# Redesigning a minibinder for a Sen15 domain protein

The target was a tRNA-splicing endonuclease subunit Sen15 domain-containing protein from Agaricomycetes.

Target sequence: MEAHATYPALAPFLPKYSPAAQGAAFQTYNDLLLSQRWADLQVRDLPACARCAFDGVPLNSGDNARATVVPCSLAETISLEWLDKAFEGVGRPERLYLAIVSDDSSVVYYKLTSGINKPPV

Starting binder sequence: NNNYAFPEENIRRDPDGYRLDLEGEIPNAKDRSRAELIRMAEERAQIFYRAARDEFGPDEPITVNLDLSIDGRPQPLAAIVEGDRLRIVDR

Structure prediction before any mutation:
């Protein structure tokens, strides 16, 4: 836990969560804020997935619509059920991205949408 | 309540099993070596493969195909995971 190195917007959320979730959140927030230059970037809690998530306006999106990003570390285990919980927990937004962060701080984004049916039992 | 949070066009069920077609976006224009792209694609294809295997069970055939784009530009490689085999193909 490096409170000195973390953004003030993240500080209320990060102590509750694992080091992997903390690291993924920091790297993703940093990328969205400084590299991608999203406007009005807000941090929200996503307790169902034991992490925070981000909401903001992507630069030059063309529609100025908000998008939501859920950060995840390569060191963490995810499941399709976990992805459903993330989607539901952030309110089923029209634009949701999963950010997968490696320990070298690279971030790759994947667009999520609802509409995939589970196989019948 | 049988829906996944995943694009419909990216998961398909056909007679031979499940296929996941994924495209990851790297949002900055920084050039990356082929070795870096391979590492990034392999690591992430395996996460999605493991998630799919866990969901669909041990006996279902599953293929993951993961492409990468940098700043919207598709890169000329893909990571393919079939069973417990991983390979890189040129595009």

All structures and effects described here were predicted, not measured, and real binding may differ.

Round 1. Y4W+F6Y changed the binder's N-terminal loop, where Y4 lay against target L80, I116 and K118, and F6 against target L83, L112 and I116. The pair was predicted to leave the binder holding on about as tightly. Neither new ring kept a steady contact, suggesting that the original packing was dispensable. The starting sequence remained the working design.

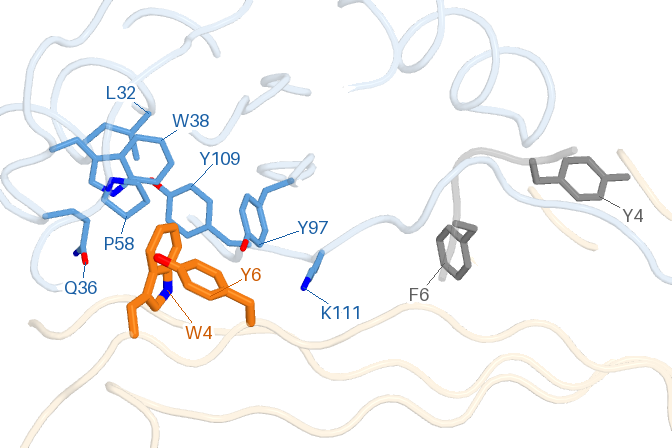
Y4W+F6Y with the old binder overlaid on the new pose, showing old side chains in gray, new ones in orange, and target residues including Q36, W38 and Y109 in blue. Throughout, dashed lines are the polar contacts of just the one model drawn; some don't hold up in repeat predictions, and the text doesn't count them.

Round 2. N3M+R44Y replaced a peripheral loop asparagine and an arginine in the binder's first helix. R44 had touched target L74, I100 and V108 and hydrogen-bonded to I100 and S106. With these mutations, the predicted interaction was severely undermined. Y44 kept the packing but not the hydrogen bonds, a plausible cause, although M3 may have contributed. Both were dropped.

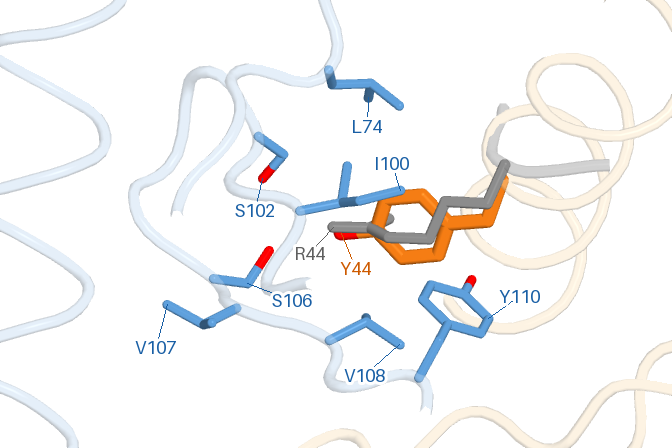
R44Y beside target L74, I100, S106 and V108.

Round 3. E23W+R44F changed the same arginine along with binder E23, a strand residue that grazed target Y109 and Y110. The variant's predicted affinity decreased sharply, and it was discarded. No reliable pose emerged to explain why, though phenylalanine cannot make arginine's side-chain hydrogen bonds.

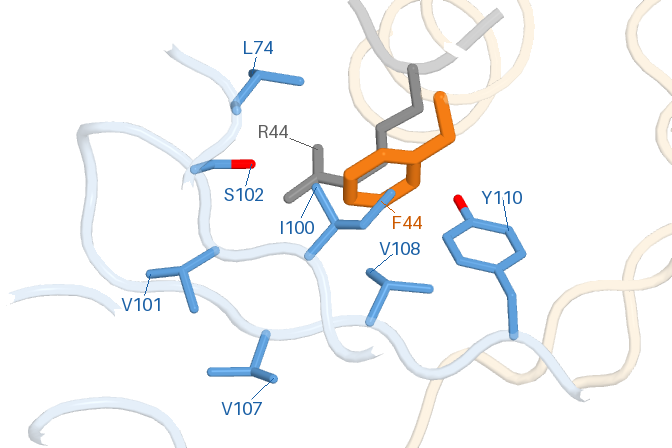
R44F with target L74, I100, V108 and Y110.

Round 4. N2L+E43R altered binder N2, whose backbone bonded to target K118, and helix residue E43, which rested on target L74. The model said interface strength was essentially intact. R43 added a salt bridge to target D103, while L2 lost the backbone bond. The changes may have cancelled or mattered little, and neither was kept.

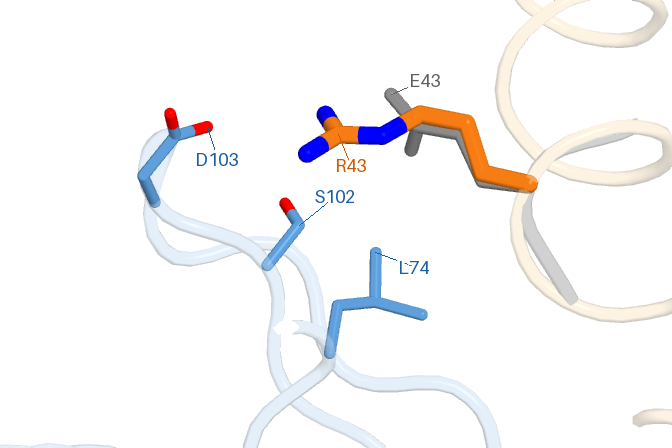
E43R near target L74, S102 and D103.

Round 5. F6Y+E23H revisited the binder's loop ring on target L83, L112 and I116, and its glutamate near target Y109 and Y110. Predicted binding was flat against the working design, which stayed. Y6 moved to target L80 and K118 while H23 remained marginal, so the loop seemed able to trade partners at little cost.

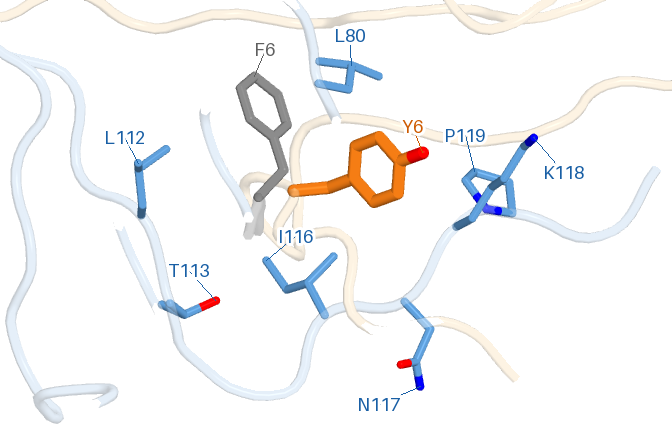
F6Y among target L80, L112, I116 and K118.

Round 6. A5I+E23R changed that glutamate again, plus a binder loop alanine that brushed target L83, D84, L112 and T113. The binder was expected to grip about as tightly, and the pair was not retained. I5 settled against target L83, F87 and L112, but binder F6 swapped target I116 for L80, so the loop may have merely redistributed its packing.

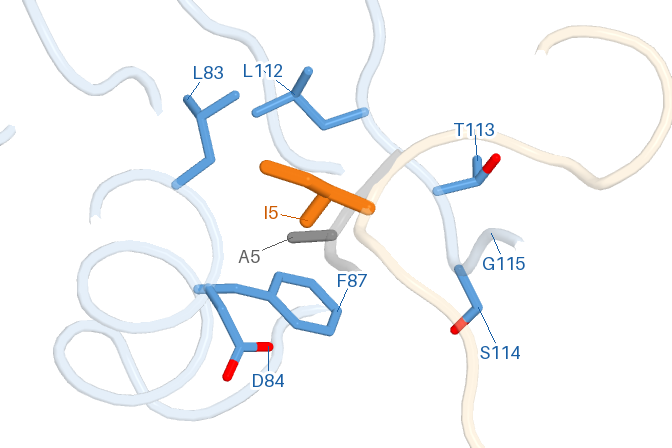
A5I beside target L83, F87 and L112.

Round 7. Y18K+N28I+R44L+F48M replaced binder Y18, which touched target P119; N28, which skimmed target S35; the hydrogen-bonding R44; and helix residue F48, seated on target L98, I100 and Y110. Together they badly undermined the modelled interaction and were rejected. The pose was too uncertain to read, but altering two central helix residues at once plausibly removed an anchor.

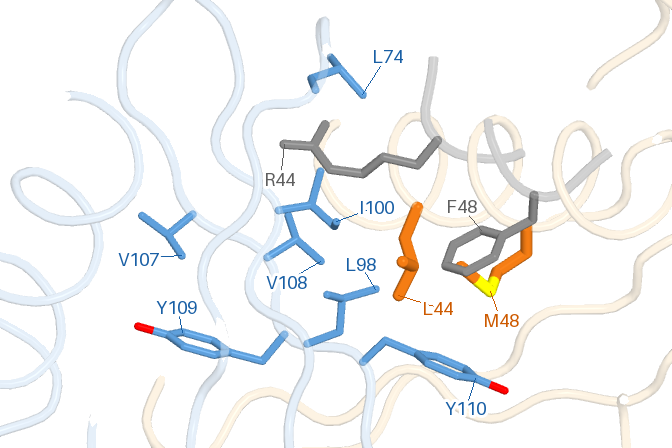
R44L+F48M with target L74, L98, I100 and Y110.

Round 8. R32K+I47F changed binder R32, at the fringe near target S106, and helix residue I47, which lay on target L74 and I78. The variant's predicted affinity increased, and it became the working design. F47 also reached target I100, taking over from binder F48. Since K32 made no steady contact, fuller coverage of this hydrophobic patch was the likelier cause.

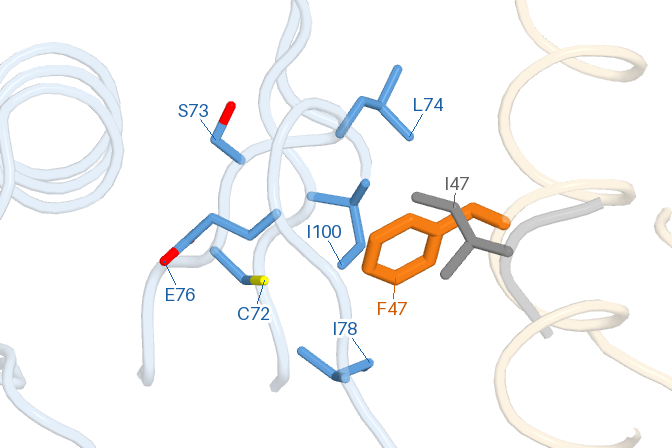
I47F against target L74, I78 and I100.

Round 9. R12G+F47I removed a binder strand arginine with no stable target contact and reverted the ring on target L74, I78 and I100. The model said this weakened the interface, so the working design stood. I47 fell short of target I100, consistent with a need for bulk, though glycine could also have loosened the strand.

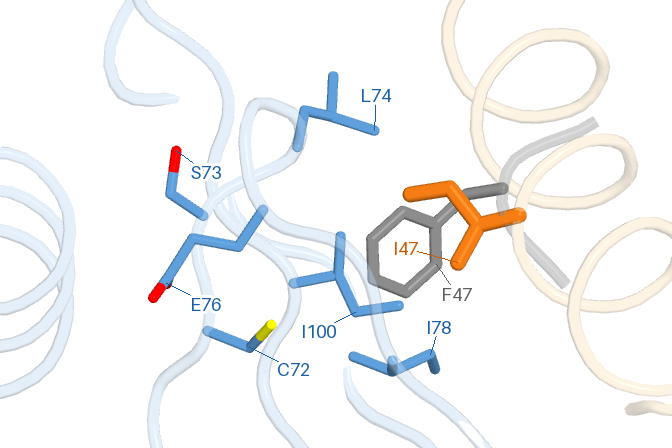
F47I beside target L74, I78 and I100.

Round 10. N1S+E8A+E25D+R44D altered the binder's free N-terminus; E8, which touched target G115 and I116; E25, backbone-paired with target Y109; and R44, still bonded to target I100 and S106. Predicted binding was up against the working design, and all four were carried forward. D25 kept the pairing, the loop rearranged, and D44 hydrogen-bonded to target Y110. That bond may have compensated for arginine's, but no single mutation could be credited.

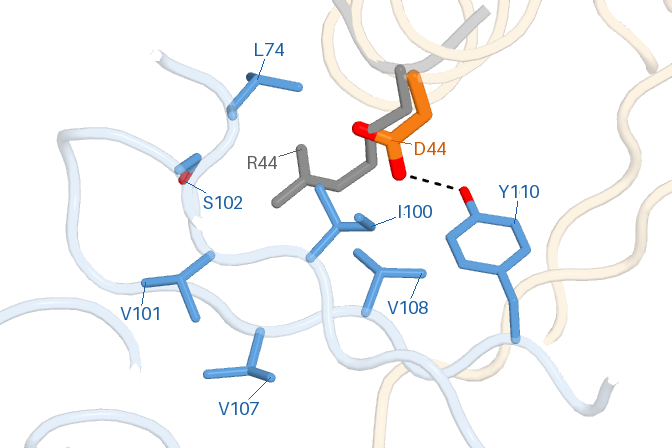
R44D with target I100, V108 and Y110.

Round 11. F6Y+N10F changed binder loop residues F6, now on target L80, K118 and P119, and N10, on target L112. The binder was predicted to hold less tightly, and both mutations were dropped. Y6 retained only target L80. F10 still met target L112, but binder E9 lost its backbone bond to target T113, hinting that the bulkier residues unsettled the loop.

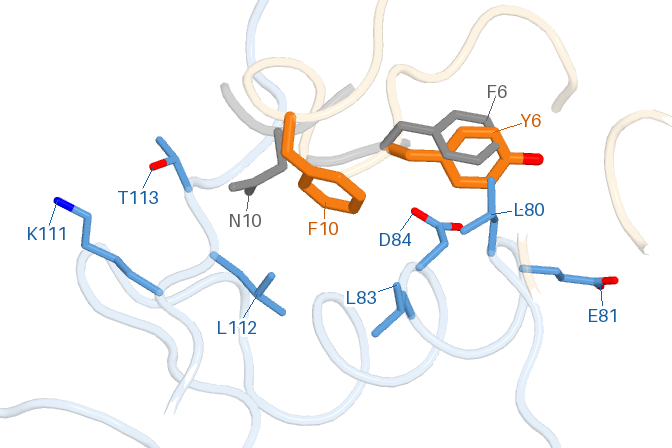
F6Y+N10F near target L80, L112 and T113.

Round 12. R13K+F47I swapped a binder arginine that grazed target P120 and the ring then covering target C72, L74, I78 and I100. The computed interaction suffered as a result, so neither was kept. K13 had no steady partner, and I47 reached target I100 but not C72. This second setback with isoleucine suggested that overall fit mattered more than any one contact.

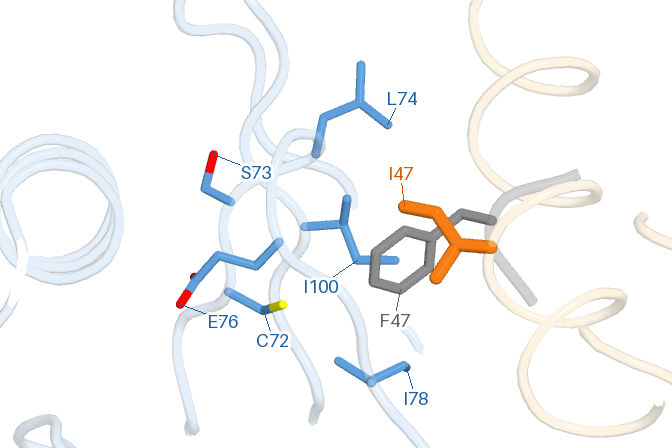
F47I among target C72, L74, I78 and I100.

Round 13. E9F+N10I+M40L+D44R changed binder E9 and N10, on target T113 and L112 respectively; M40, loosely near target S106 and V108; and D44, bonded to target Y110. Predicted affinity fell steeply, and the variant was discarded. R44 regained bonds to target I100 and S106, but F9 moved to target L80 and L83, and I10 lost contact. Loop disruption may have mattered as much as losing aspartate.

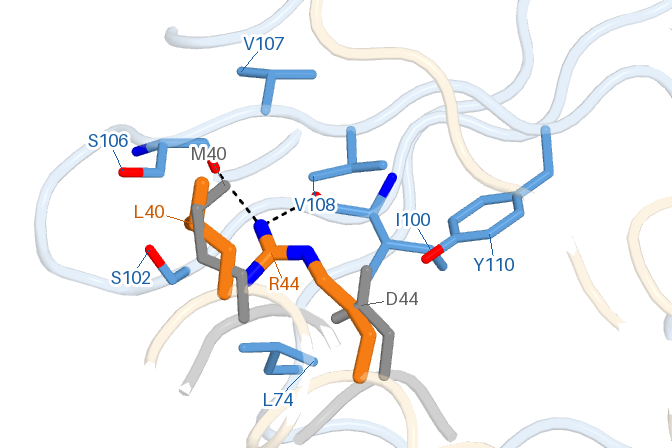
D44R+M40L beside target I100, S106, V108 and Y110.

Round 14. D25F+N65Q altered two binder strand residues: D25, backbone-paired with target Y109, and N65, which had no lasting target contact. The model said the interface strengthened, and both joined the working design. F25 kept the same pairing and Q65 stayed uninvolved, so their contacts did not explain the gain. Elsewhere, binder P7 settled onto target L80, L83 and D84.

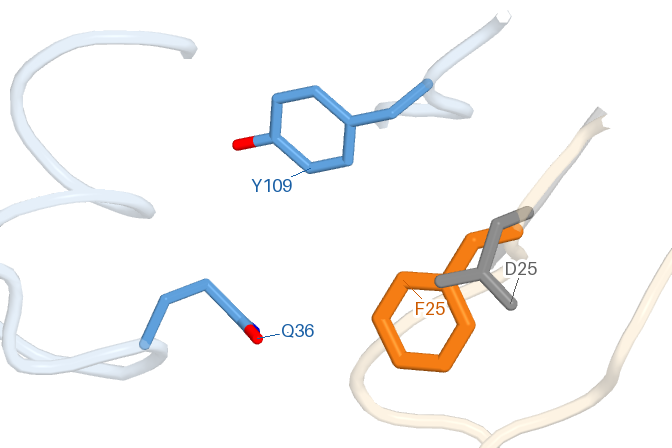
D25F with target Q36 and Y109.

Round 15. F47M+F48Y replaced the binder's adjacent helix rings, which together covered target L74, I78, L98, I100 and Y110. Predicted binding was down against the working design, so both phenylalanines stayed. M47 kept the same partners, while Y48 lost target I100. A flexible chain, an added hydroxyl or both may have suited this greasy surface less well.

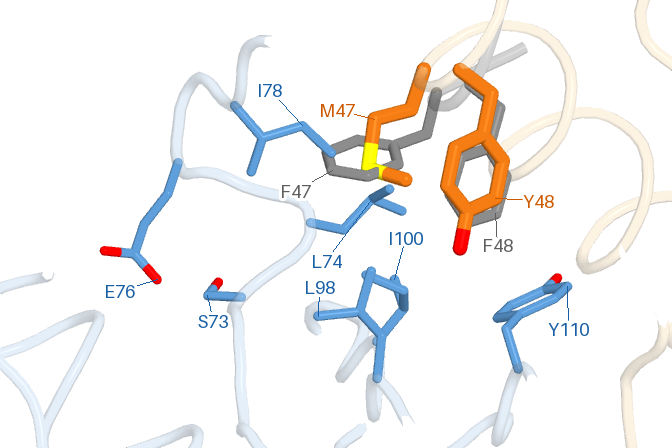
F47M+F48Y against target L74, I78, L98, I100 and Y110.

Round 16. F25L+E55F changed binder F25, paired with target Y109, and helix residue E55, which leaned on target L80 and hydrogen-bonded to its backbone. The binder was expected to bind far less tightly, and the pair was rejected. L25 kept the pairing and F55 reached target K118, but the bond to target L80 vanished and the pose shifted, displacing binder P7. Losing that polar anchor was a plausible but unisolated cause.

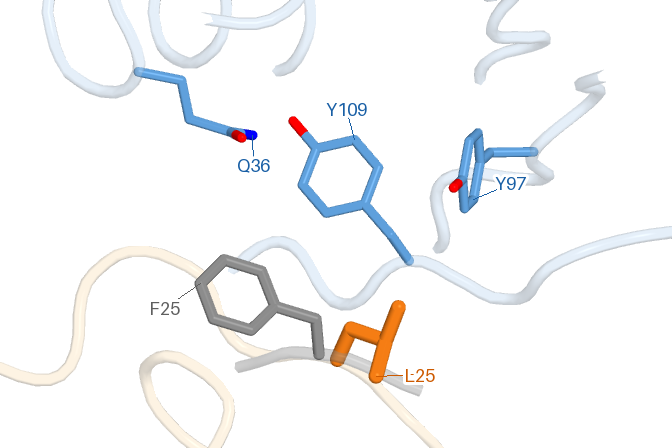
F25L near target Q36, Y97 and Y109.

The best design came from round 14 and was predicted to bind far better than the start. It carried N1S+E8A+E25F+R32K+R44D+I47F+N65Q.

Final binder sequence: SNNYAFPAENIRRDPDGYRLDLEGFIPNAKDKSRAELIRMAEEDAQFFYRAARDEFGPDEPITVQLDLSIDGRPQPLAAIVEGDRLRIVDR

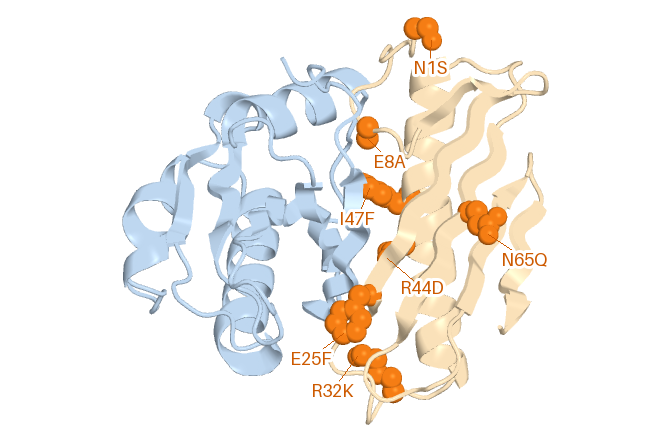
The final complex, with the target in pale blue, the binder in pale orange and side chains that differ from the start as orange spheres.

The predictions favored a binder helix that covered the target's hydrophobic patch of L74, I78, L98, I100 and Y110 with phenylalanines at binder positions 47 and 48. Beside these, they favored charged side chains able to hydrogen-bond: binder D44 to target Y110, and binder E55 to the backbone of target L80.

Backbone pairing supplied much of the rest, with binder E23 and F25 bonding to target K111 and Y109. Binder position 23 tolerated histidine and arginine, and any side-chain preference at 25 remained unexplained. In the loop, the best model placed binder P7 against target L80 and L83, with polar E9 and N10 bonding to the target backbone around T113.

The predictions argued against aromatic residues or leucine at binder position 44, isoleucine or methionine at 47, replacing F48, and hydrophobic residues at 9, 10 or 55. Each of these was tested alongside other mutations, so the patterns that recurred, at 10, 44 and 47, deserve the most weight.